# An antibody Fv against a reductase C-terminal domain

An arginine projects from a helix of the target, a reductase C-terminal domain-containing protein from Verrucomicrobiota. Glutamates and alanines follow it along the helix, and a basic loop and strand lie nearby. A script mutated an antibody Fv against this surface, comparing each variant with the best so far, the parent sequence. All structures and binding effects described here, however believable, were computed and not measured.

Target: MPYFWTEMFDLRLEFVGDFSLRPTRVALQGTYARKKFVARYYQGDRLRALLLSQAAPREVEAAKAELRTALGK

Starting Fv: VH: EVQLEESGPELVRPGTSVKISCKASGYTFATKTMGWVKQRPGHGFEWIGDIVPESGKTTNNEKFRGKAILTADTSSSTAYMQLSSLTSEDSAVYFCARLGIAGMGLDYWGQGTSVTVSS VL: DIVLTQAAFSNPVTLGASASISCRSSKSLDDKDGPTDFYWYLQKPGQSPQLLIYQADERYSGAPDRFSGSGSGTDFTLRISRVEAEDVGVYYCAQDRYDPLTFGGGTKLEIK

Computed backbone of the complex, before any changes:
Amino acid sequence: MPYFWTEMFDLRLEFVGDFSLRPTRVALQGTYARKKFVARYYQGDRLRALLLSQAAPREVEAAKAELRTALGK
Amino acid sequence: EVQLEESGPELVRPGTSVKISCKASGYTFATKTMGWVKQRPGHGFEWIGDIVPESGKTTNNEKFRGKAILTADTSSSTAYMQLSSLTSEDSAVYFCARLGIAGMGLDYWGQGTSVTVSS
Amino acid sequence: DIVLTQAAFSNPVTLGASASISCRSSKSLDDKDGPTDFYWYLQKPGQSPQLLIYQADERYSGAPDRFSGSGSGTDFTLRISRVEAEDVGVYYCAQDRYDPLTFGGGTKLEIK
Repeated sequence: MPYFWTEMFDLRLEFVGDFSLRPTRVALQGTYARKKFVARYYQGDRLRALLLSQAAPREVEAAKAELRTALGK
Repeated sequence: EVQLEESGPELVRPGTSVKISCKASGYTFATKTMGWVKQRPGHGFEWIGDIVPESGKTTNNEKFRGKAILTADTSSSTAYMQLSSLTSEDSAVYFCARLGIAGMGLDYWGQGTSVTVSS
Repeated sequence: DIVLTQAAFSNPVTLGASASISCRSSKSLDDKDGPTDFYWYLQKPGQSPQLLIYQADERYSGAPDRFSGSGSGTDFTLRISRVEAEDVGVYYCAQDRYDPLTFGGGTKLEIK
């Protein structure tokens, strides 16, 4: 399962899953004013990737678990 | 709708162990962090720790190291907390609470499990 | 550990009036875009706590719109407009910016 992170404009961004696929839906959760959010990338009803901004380490572990479950791994 | 149902009250003797359960419904249990919180009169709330059920990874408050062991069973959607070597200081109400992602905090709480440690 | 300090009791309020509850943190909770990882919970008598405010000023979707949060640095306030009888309970602040997660001691809302 692909995972990487970067810092851009003082944001810690964490990328979980396959971002090479064109999503059919992106769902945003969180507060944009605090730049603390999760974006879920779907192809149909299938979760394919998550982007996390300003996430705690336990939140990244939960996102990885969410994707593994969605992929049946 | 999300529900967290904890096991019933416990009356136990000092030096024993107790295991509290928290059964989740209405969401995908495996992928949401479950936290545990202790409430005593005069001491407010104390965070014990949390677990990601799918991986079994825990984050624990140092004050509860050796006291509380957190586990989860994804097939039954149930989180567990075992308290060992019980003393009167462990008499409290214990809550499970789901820790939301993206900084949401503890968005759903169980009804609480009362543990009374008496001789 | 971060200590969150609250008075044990609010100033008594009349039904329909406004109330304010304060919380002081032993360390600034500011990040580069303001305060972060600060929360308000309500525990009504005989019930488990419920989330009201997250990220200092964001109202949780299940919380009535008469609740609002404000503050930064070390000083935070929960404001309750038009207090109702159902608002009786103990209000706790909490922070998760620094490990471990900690709670304030709670402030009991009193109605005249």

Numbering runs sequentially along each chain. Initially, the heavy chain covered the helix, while the light chain faced target Arg34, Lys35 and Lys36. Heavy Asp50 and light Asp96 both formed salt bridges with the helix arginine, Arg58.

## Round 1: heavy Leu99Phe + light Lys32Arg

Heavy Leu99, in CDR-H3, lay against target Arg58, and light Lys32, in CDR-L1, hydrogen-bonded to the backbone of target Asp10. Predicted binding was essentially unchanged, so the parent sequence stayed. Phe99 still met Arg58, and Arg32 formed a salt bridge with Asp10. The mutations may have been individually neutral or may have offset each other.

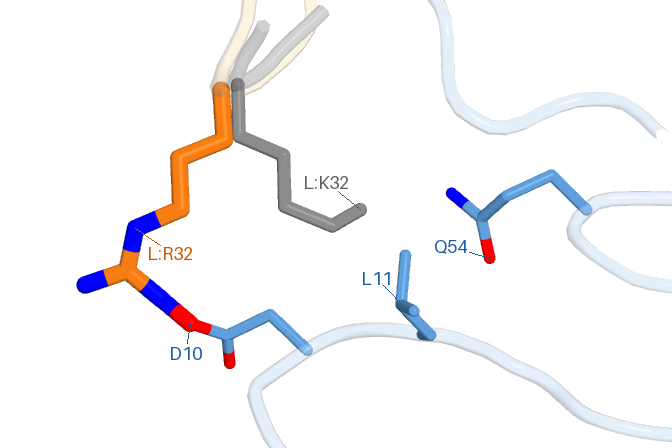
Light Lys32Arg near target Asp10, Leu11 and Gln54, with the old side chain gray, the new one orange and target residues blue. The close-ups each come from a single predicted structure, whose polar contacts are dashed; the discussion ignores those that don't recur across predictions.

## Round 2: heavy Met104Glu

Heavy Met104, in CDR-H3, had no persistent contact with the target. Its replacement was predicted to destabilize the complex and was dropped. Glu104 did hydrogen-bond to target Gln29, but that bond may not have repaid the cost of stripping water from a carboxylate.

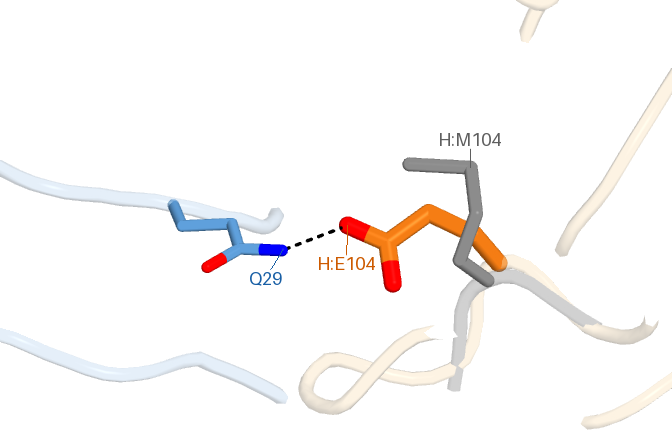
Heavy Met104Glu beside target Gln29.

## Round 3: heavy Thr31Val + Leu99Phe

Heavy Thr31, in CDR-H1, rested on target Ala65, Glu66 and Thr69, and Leu99 on Arg58. The pair came out ahead in the prediction and entered the parent sequence. Val31 retained Ala65 and Glu66, while Phe99 stayed on Arg58, now joined by heavy Thr33. Valine plausibly suits an alanine surface, and aromatic rings pair well with arginine, but the two contributions could not be separated.

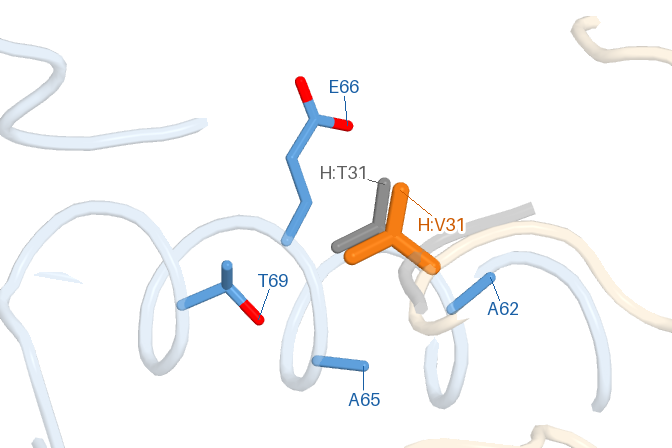
Heavy Thr31Val with target Ala62, Ala65, Glu66 and Thr69.

## Round 4: heavy Val31Gly + Phe99Leu + light Lys32Arg

Heavy Val31 touched target Ala65 and Glu66, heavy Phe99 covered Arg58, and light Lys32 paired with Asp10. This combination was expected to reduce affinity and was discarded. Gly31 and Leu99 only grazed the helix, and Arg32 sat near the like-charged target Lys35. Thinner packing and repulsion could both have contributed.

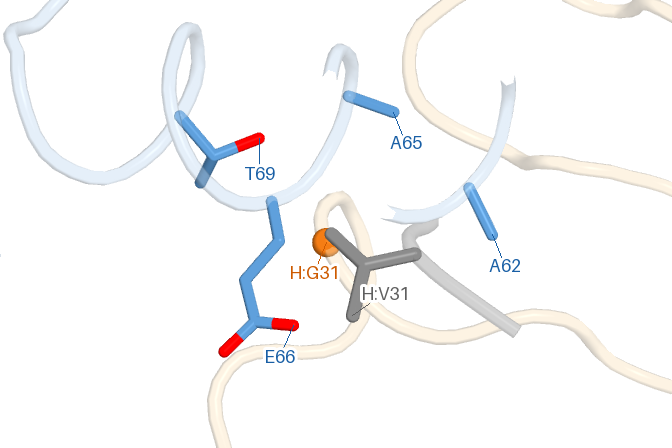
Heavy Val31Gly opposite target Ala62, Ala65, Glu66 and Thr69.

## Round 5: light Gln55Leu + Ala56Gln

In CDR-L2, light Gln55 contacted target Thr31, Arg34 and Lys36, while light Ala56 brushed Arg34. The variant came out behind in the prediction and was set aside. Leu55 kept Lys36 and a backbone hydrogen bond to Arg34 but lost Thr31, and Gln56 made no lasting contact. Leucine may have fitted this polar patch less well.

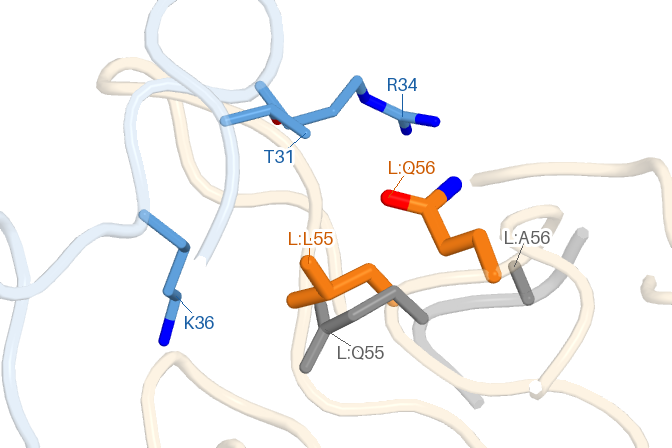
Light Gln55Leu + Ala56Gln near target Thr31, Arg34 and Lys36.

## Round 6: heavy Val31Ile + Val52Arg + Phe99Leu

Heavy Val31 sat on target Ala65 and Glu66, Val52 of CDR-H2 on Glu61 and Ala62, and Phe99 on Arg58. Predicted binding was sharply reduced, and none of these mutations was kept. Ile31 and Leu99 preserved the old contacts, but Arg52 gave up Ala62 and pressed against Arg58, which lost its packing with heavy Thr33 and Asp50. Crowding two arginines was a plausible cost, though the ring at 99 disappeared too.

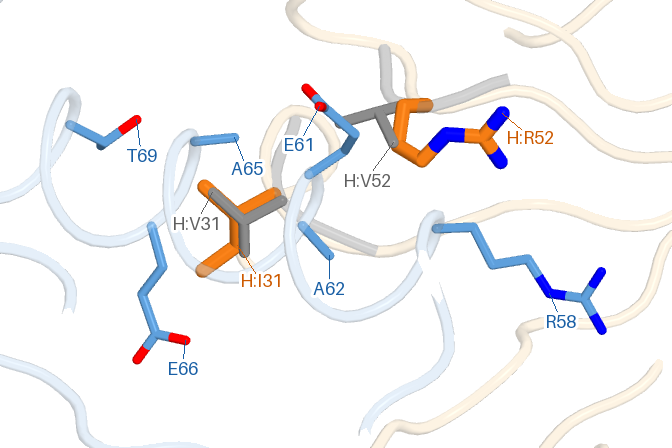
Heavy Val31Ile + Val52Arg along target Arg58, Glu61, Ala62, Ala65 and Glu66.

## Round 7: heavy Thr33Pro

Heavy Thr33, in CDR-H1, leaned on target Arg58. Proline here was predicted to stabilize the complex and was carried forward. It held Arg58 and also reached Ala62, one helical turn away. Its compact nonpolar ring probably filled that space better and may have stiffened the loop.

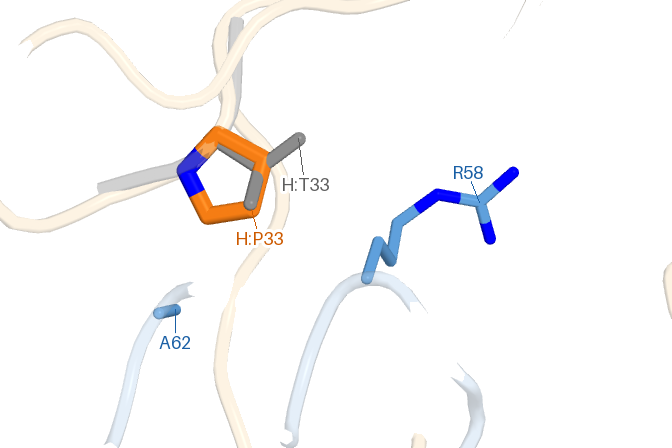
Heavy Thr33Pro against target Arg58 and Ala62.

## Round 8: heavy Ala102Ile + Leu106Met + light Asp33Asn

Heavy Ala102, in CDR-H3, touched target Phe37 and made a backbone hydrogen bond to Glu59. Heavy Leu106 had no regular target contact, and light Asp33 formed a salt bridge with Lys35. Predicted binding was improved, and all three mutations joined the parent sequence.

Ile102 nestled among target Lys36, Phe37, Val38, Ala55 and Glu59. Met106 remained off the interface, Asn33 touched Lys35 without a salt bridge, and heavy Ser55 gained a hydrogen bond to Glu61. Filling a partly hydrophobic recess seemed the likeliest benefit, although Ile102 was not tested alone.

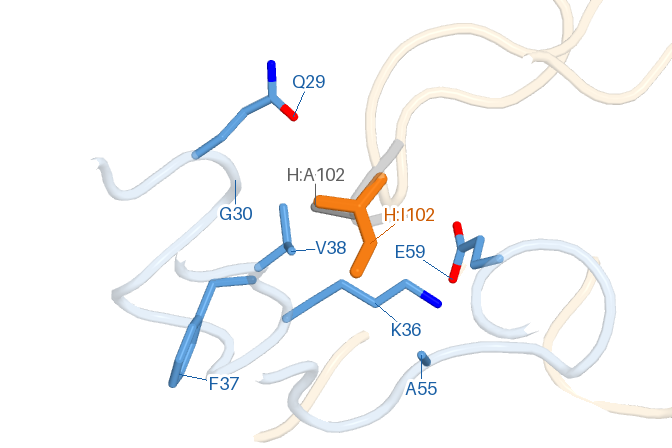
Heavy Ala102Ile among target Lys36, Phe37, Val38, Ala55 and Glu59.

## Round 9: heavy Phe99Gln

Heavy Phe99 lay against target Arg58. With glutamine in its place, the design came out far behind in the prediction and was rejected. Gln99 only skimmed Arg58 and Glu59, suggesting that a flexible amide could not replace the broad aromatic face.

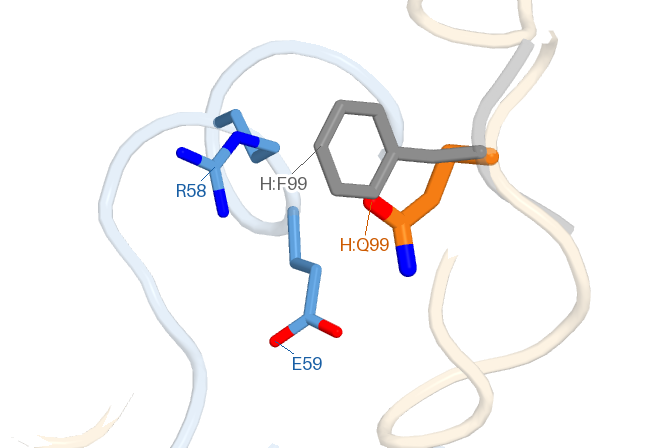
Heavy Phe99Gln near target Arg58 and Glu59.

## Round 10: heavy Ile102Arg + light Asn33Asp

Heavy Ile102 occupied the recess by target Phe37 and Val38, and light Asn33 touched Lys35. The pair was expected to reduce affinity greatly and was not retained. Arg102 contacted Gln29, Lys36 and Phe37 but lost Val38, Ala55 and Glu59, while Asp33 did not recover its earlier salt bridge. A long cation beside Lys36 probably suited the recess poorly.

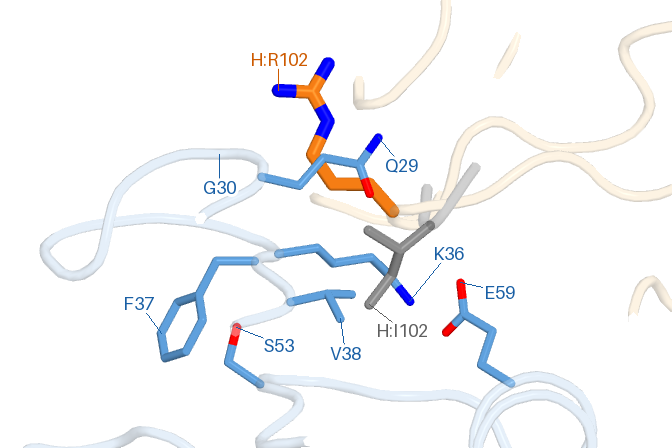
Heavy Ile102Arg with target Gln29, Lys36, Phe37, Val38 and Glu59.

## Round 11: heavy Ser55Asn + light Asp37Ser + Asp96Glu

Heavy Ser55 hydrogen-bonded to target Glu61, while light Asp37 and Asp96 formed salt bridges with Lys36 and Arg58, respectively. Predicted binding was reduced, leaving the parent sequence in place. Glu96 maintained its bridge, but Asn55 lost the hydrogen bond and Ser37 fell out of contact. Either lost polar link could have mattered.

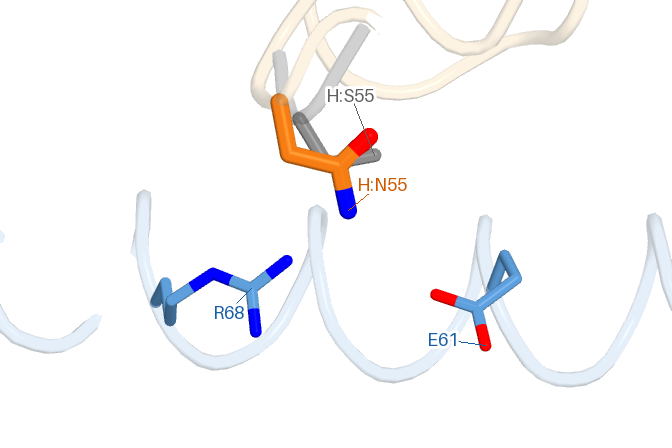
Heavy Ser55Asn near target Glu61 and Arg68.

## Round 12: heavy Phe99Val

The ring of heavy Phe99 covered target Arg58. Valine was predicted to destabilize the complex severely and was discarded. It scarcely reached the arginine, so hydrophobic character without sufficient size appeared inadequate.

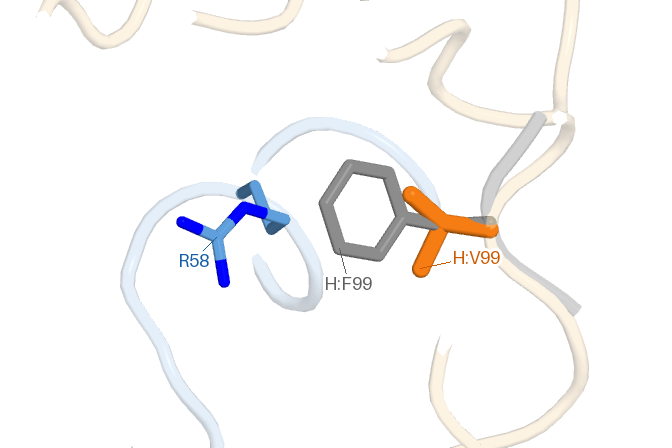
Heavy Phe99Val beside target Arg58.

## Round 13: light Asn33Tyr + Glu58Arg

Light Asn33 rested on target Lys35, and light Glu58, in CDR-L2, on target Thr31. The prediction put this variant about level with the parent sequence, which was retained. Tyr33 spread across Leu11, Arg34 and Lys35, and light Arg58 kept the Thr31 contact. Extra packing brought no net gain, perhaps because positive charge was added near a basic loop.

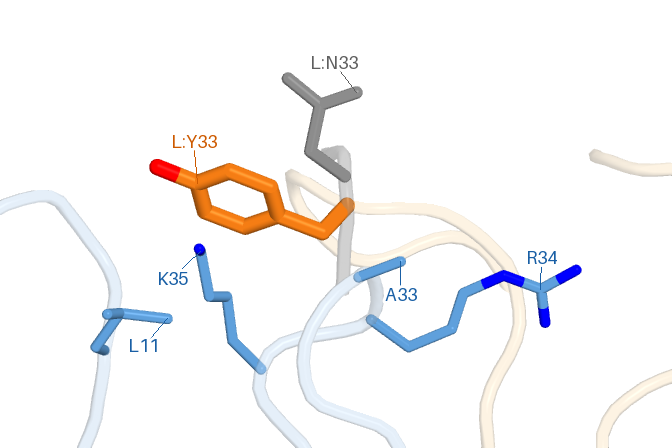
Light Asn33Tyr against target Leu11, Arg34 and Lys35.

## Round 14: heavy Ile101Leu + light Thr36Val

Heavy Ile101, in CDR-H3, contacted target Gln29, while light Thr36, in CDR-L1, grazed Arg34. These mutations came out behind in the prediction and were dropped. Leu101 still met Gln29, Val36 had no stable contact, and the salt bridge from light Lys32 to target Asp10 disappeared. The contacts gave no clear explanation.

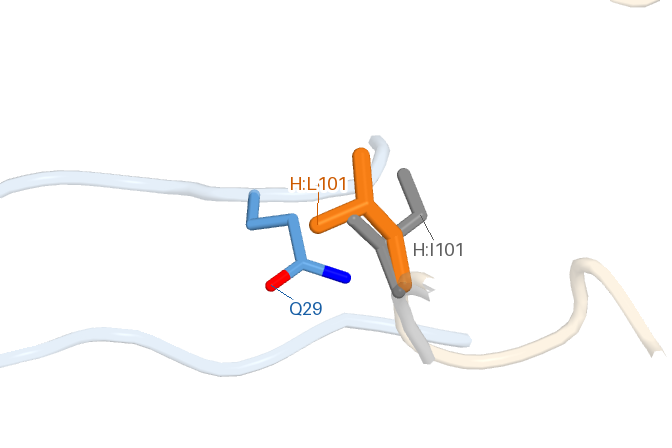
Heavy Ile101Leu next to target Gln29.

## Round 15: heavy Phe99Ala

Heavy Phe99 supplied an aromatic surface to target Arg58. Trimming it to alanine was expected to reduce affinity markedly, and the parent sequence stood. Ala99 made no sustained target contact. Together with the glutamine and valine results, this pointed to a need for a large, flat partner for the arginine.

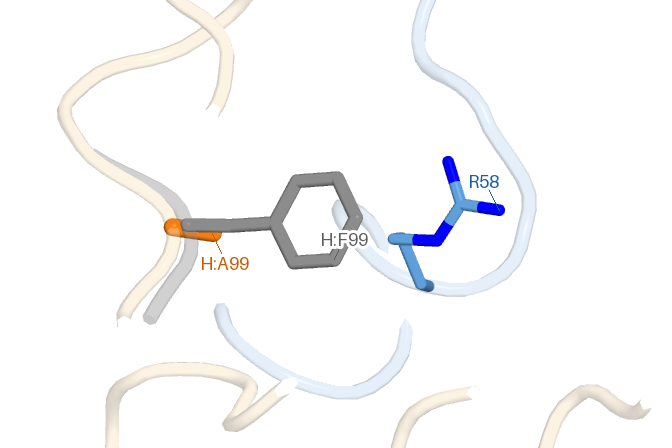
Heavy Phe99Ala opposite target Arg58.

## Round 16: heavy Ala30Tyr

Heavy Ala30, in CDR-H1, lightly touched target Ala65. Predicted binding was greatly reduced with tyrosine, which was not adopted. Tyr30 reached Thr69, while light Lys32 lost target Asp10 and light Glu58 lost target Thr31. The bulky ring may have shifted the Fv, but the contacts did not account for so large an effect.

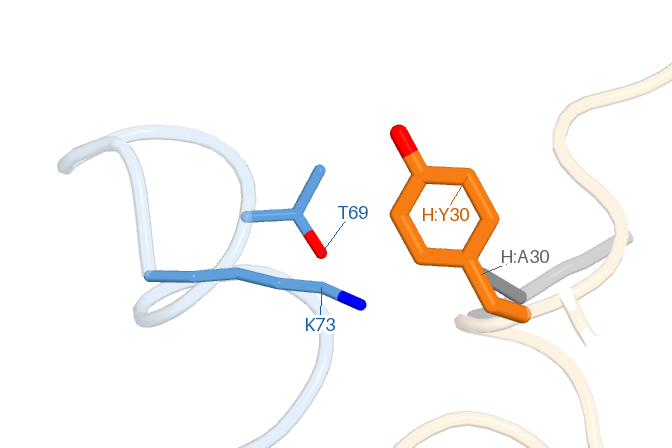
Heavy Ala30Tyr near target Thr69 and Lys73.

## Round 17: light Asp57Ile

Light Asp57, in CDR-L2, formed a salt bridge with target Arg34. Isoleucine left predicted binding about unchanged and was not carried forward. It lay against Arg34 instead, and light Gln55 lost its backbone hydrogen bond to that residue. Nonpolar contact may have compensated for the lost polar ones.

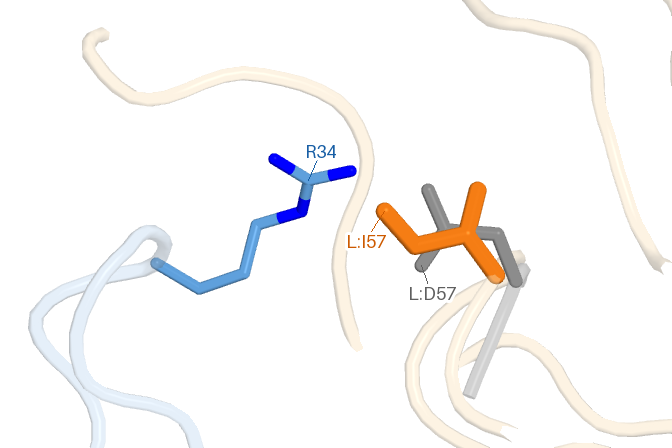
Light Asp57Ile beside target Arg34.

## The resulting design

The best design came from round 8 and carried heavy Thr31Val + Thr33Pro + Leu99Phe + Ala102Ile + Leu106Met and light Asp33Asn. It came out far ahead of the starting Fv in the prediction, with a confidently modelled interface.

Final Fv: VH: EVQLEESGPELVRPGTSVKISCKASGYTFAVKPMGWVKQRPGHGFEWIGDIVPESGKTTNNEKFRGKAILTADTSSSTAYMQLSSLTSEDSAVYFCARFGIIGMGMDYWGQGTSVTVSS VL: DIVLTQAAFSNPVTLGASASISCRSSKSLDDKNGPTDFYWYLQKPGQSPQLLIYQADERYSGAPDRFSGSGSGTDFTLRISRVEAEDVGVYYCAQDRYDPLTFGGGTKLEIK

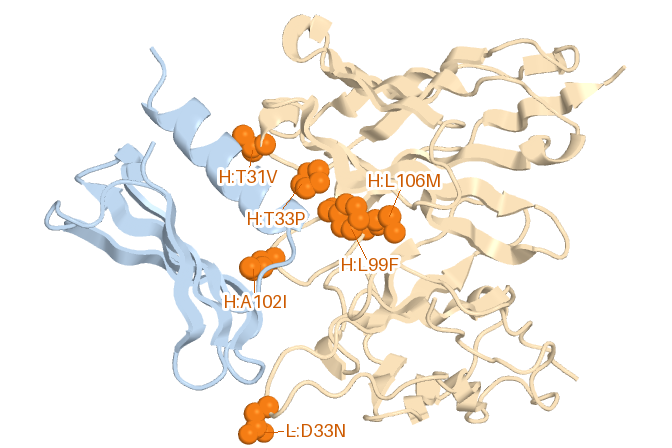
The final complex, with the target pale blue, the Fv pale orange and side chains that differ from the start as orange spheres.

## What this target wants from a binder

The predictions favored enclosing target Arg58 with an aromatic ring at heavy 99 and proline at heavy 33, the positions best supported by single mutations. Carboxylates at heavy 50 and light 96 paired with that arginine, although neither charge was removed to test it.

With less certainty, they favored compact nonpolar side chains at heavy 31 and 52 against the helix alanines, and isoleucine at heavy 102 beside target Phe37 and Val38. Polar links bordered this core: heavy Ser55 and Lys57 to target Glu61, heavy Glu54 to Arg68, and light Asp37 to Lys36. Light 57 accepted either aspartate or isoleucine.

The predictions argued against small or polar replacements at heavy 99, tyrosine at heavy 30 and glutamate at heavy 104. Arginine at heavy 52 or 102 was also suspect, though each was tried only in combination. A new contact alone did not ensure better predicted binding, and the gains accompanied close nonpolar packing by the heavy chain.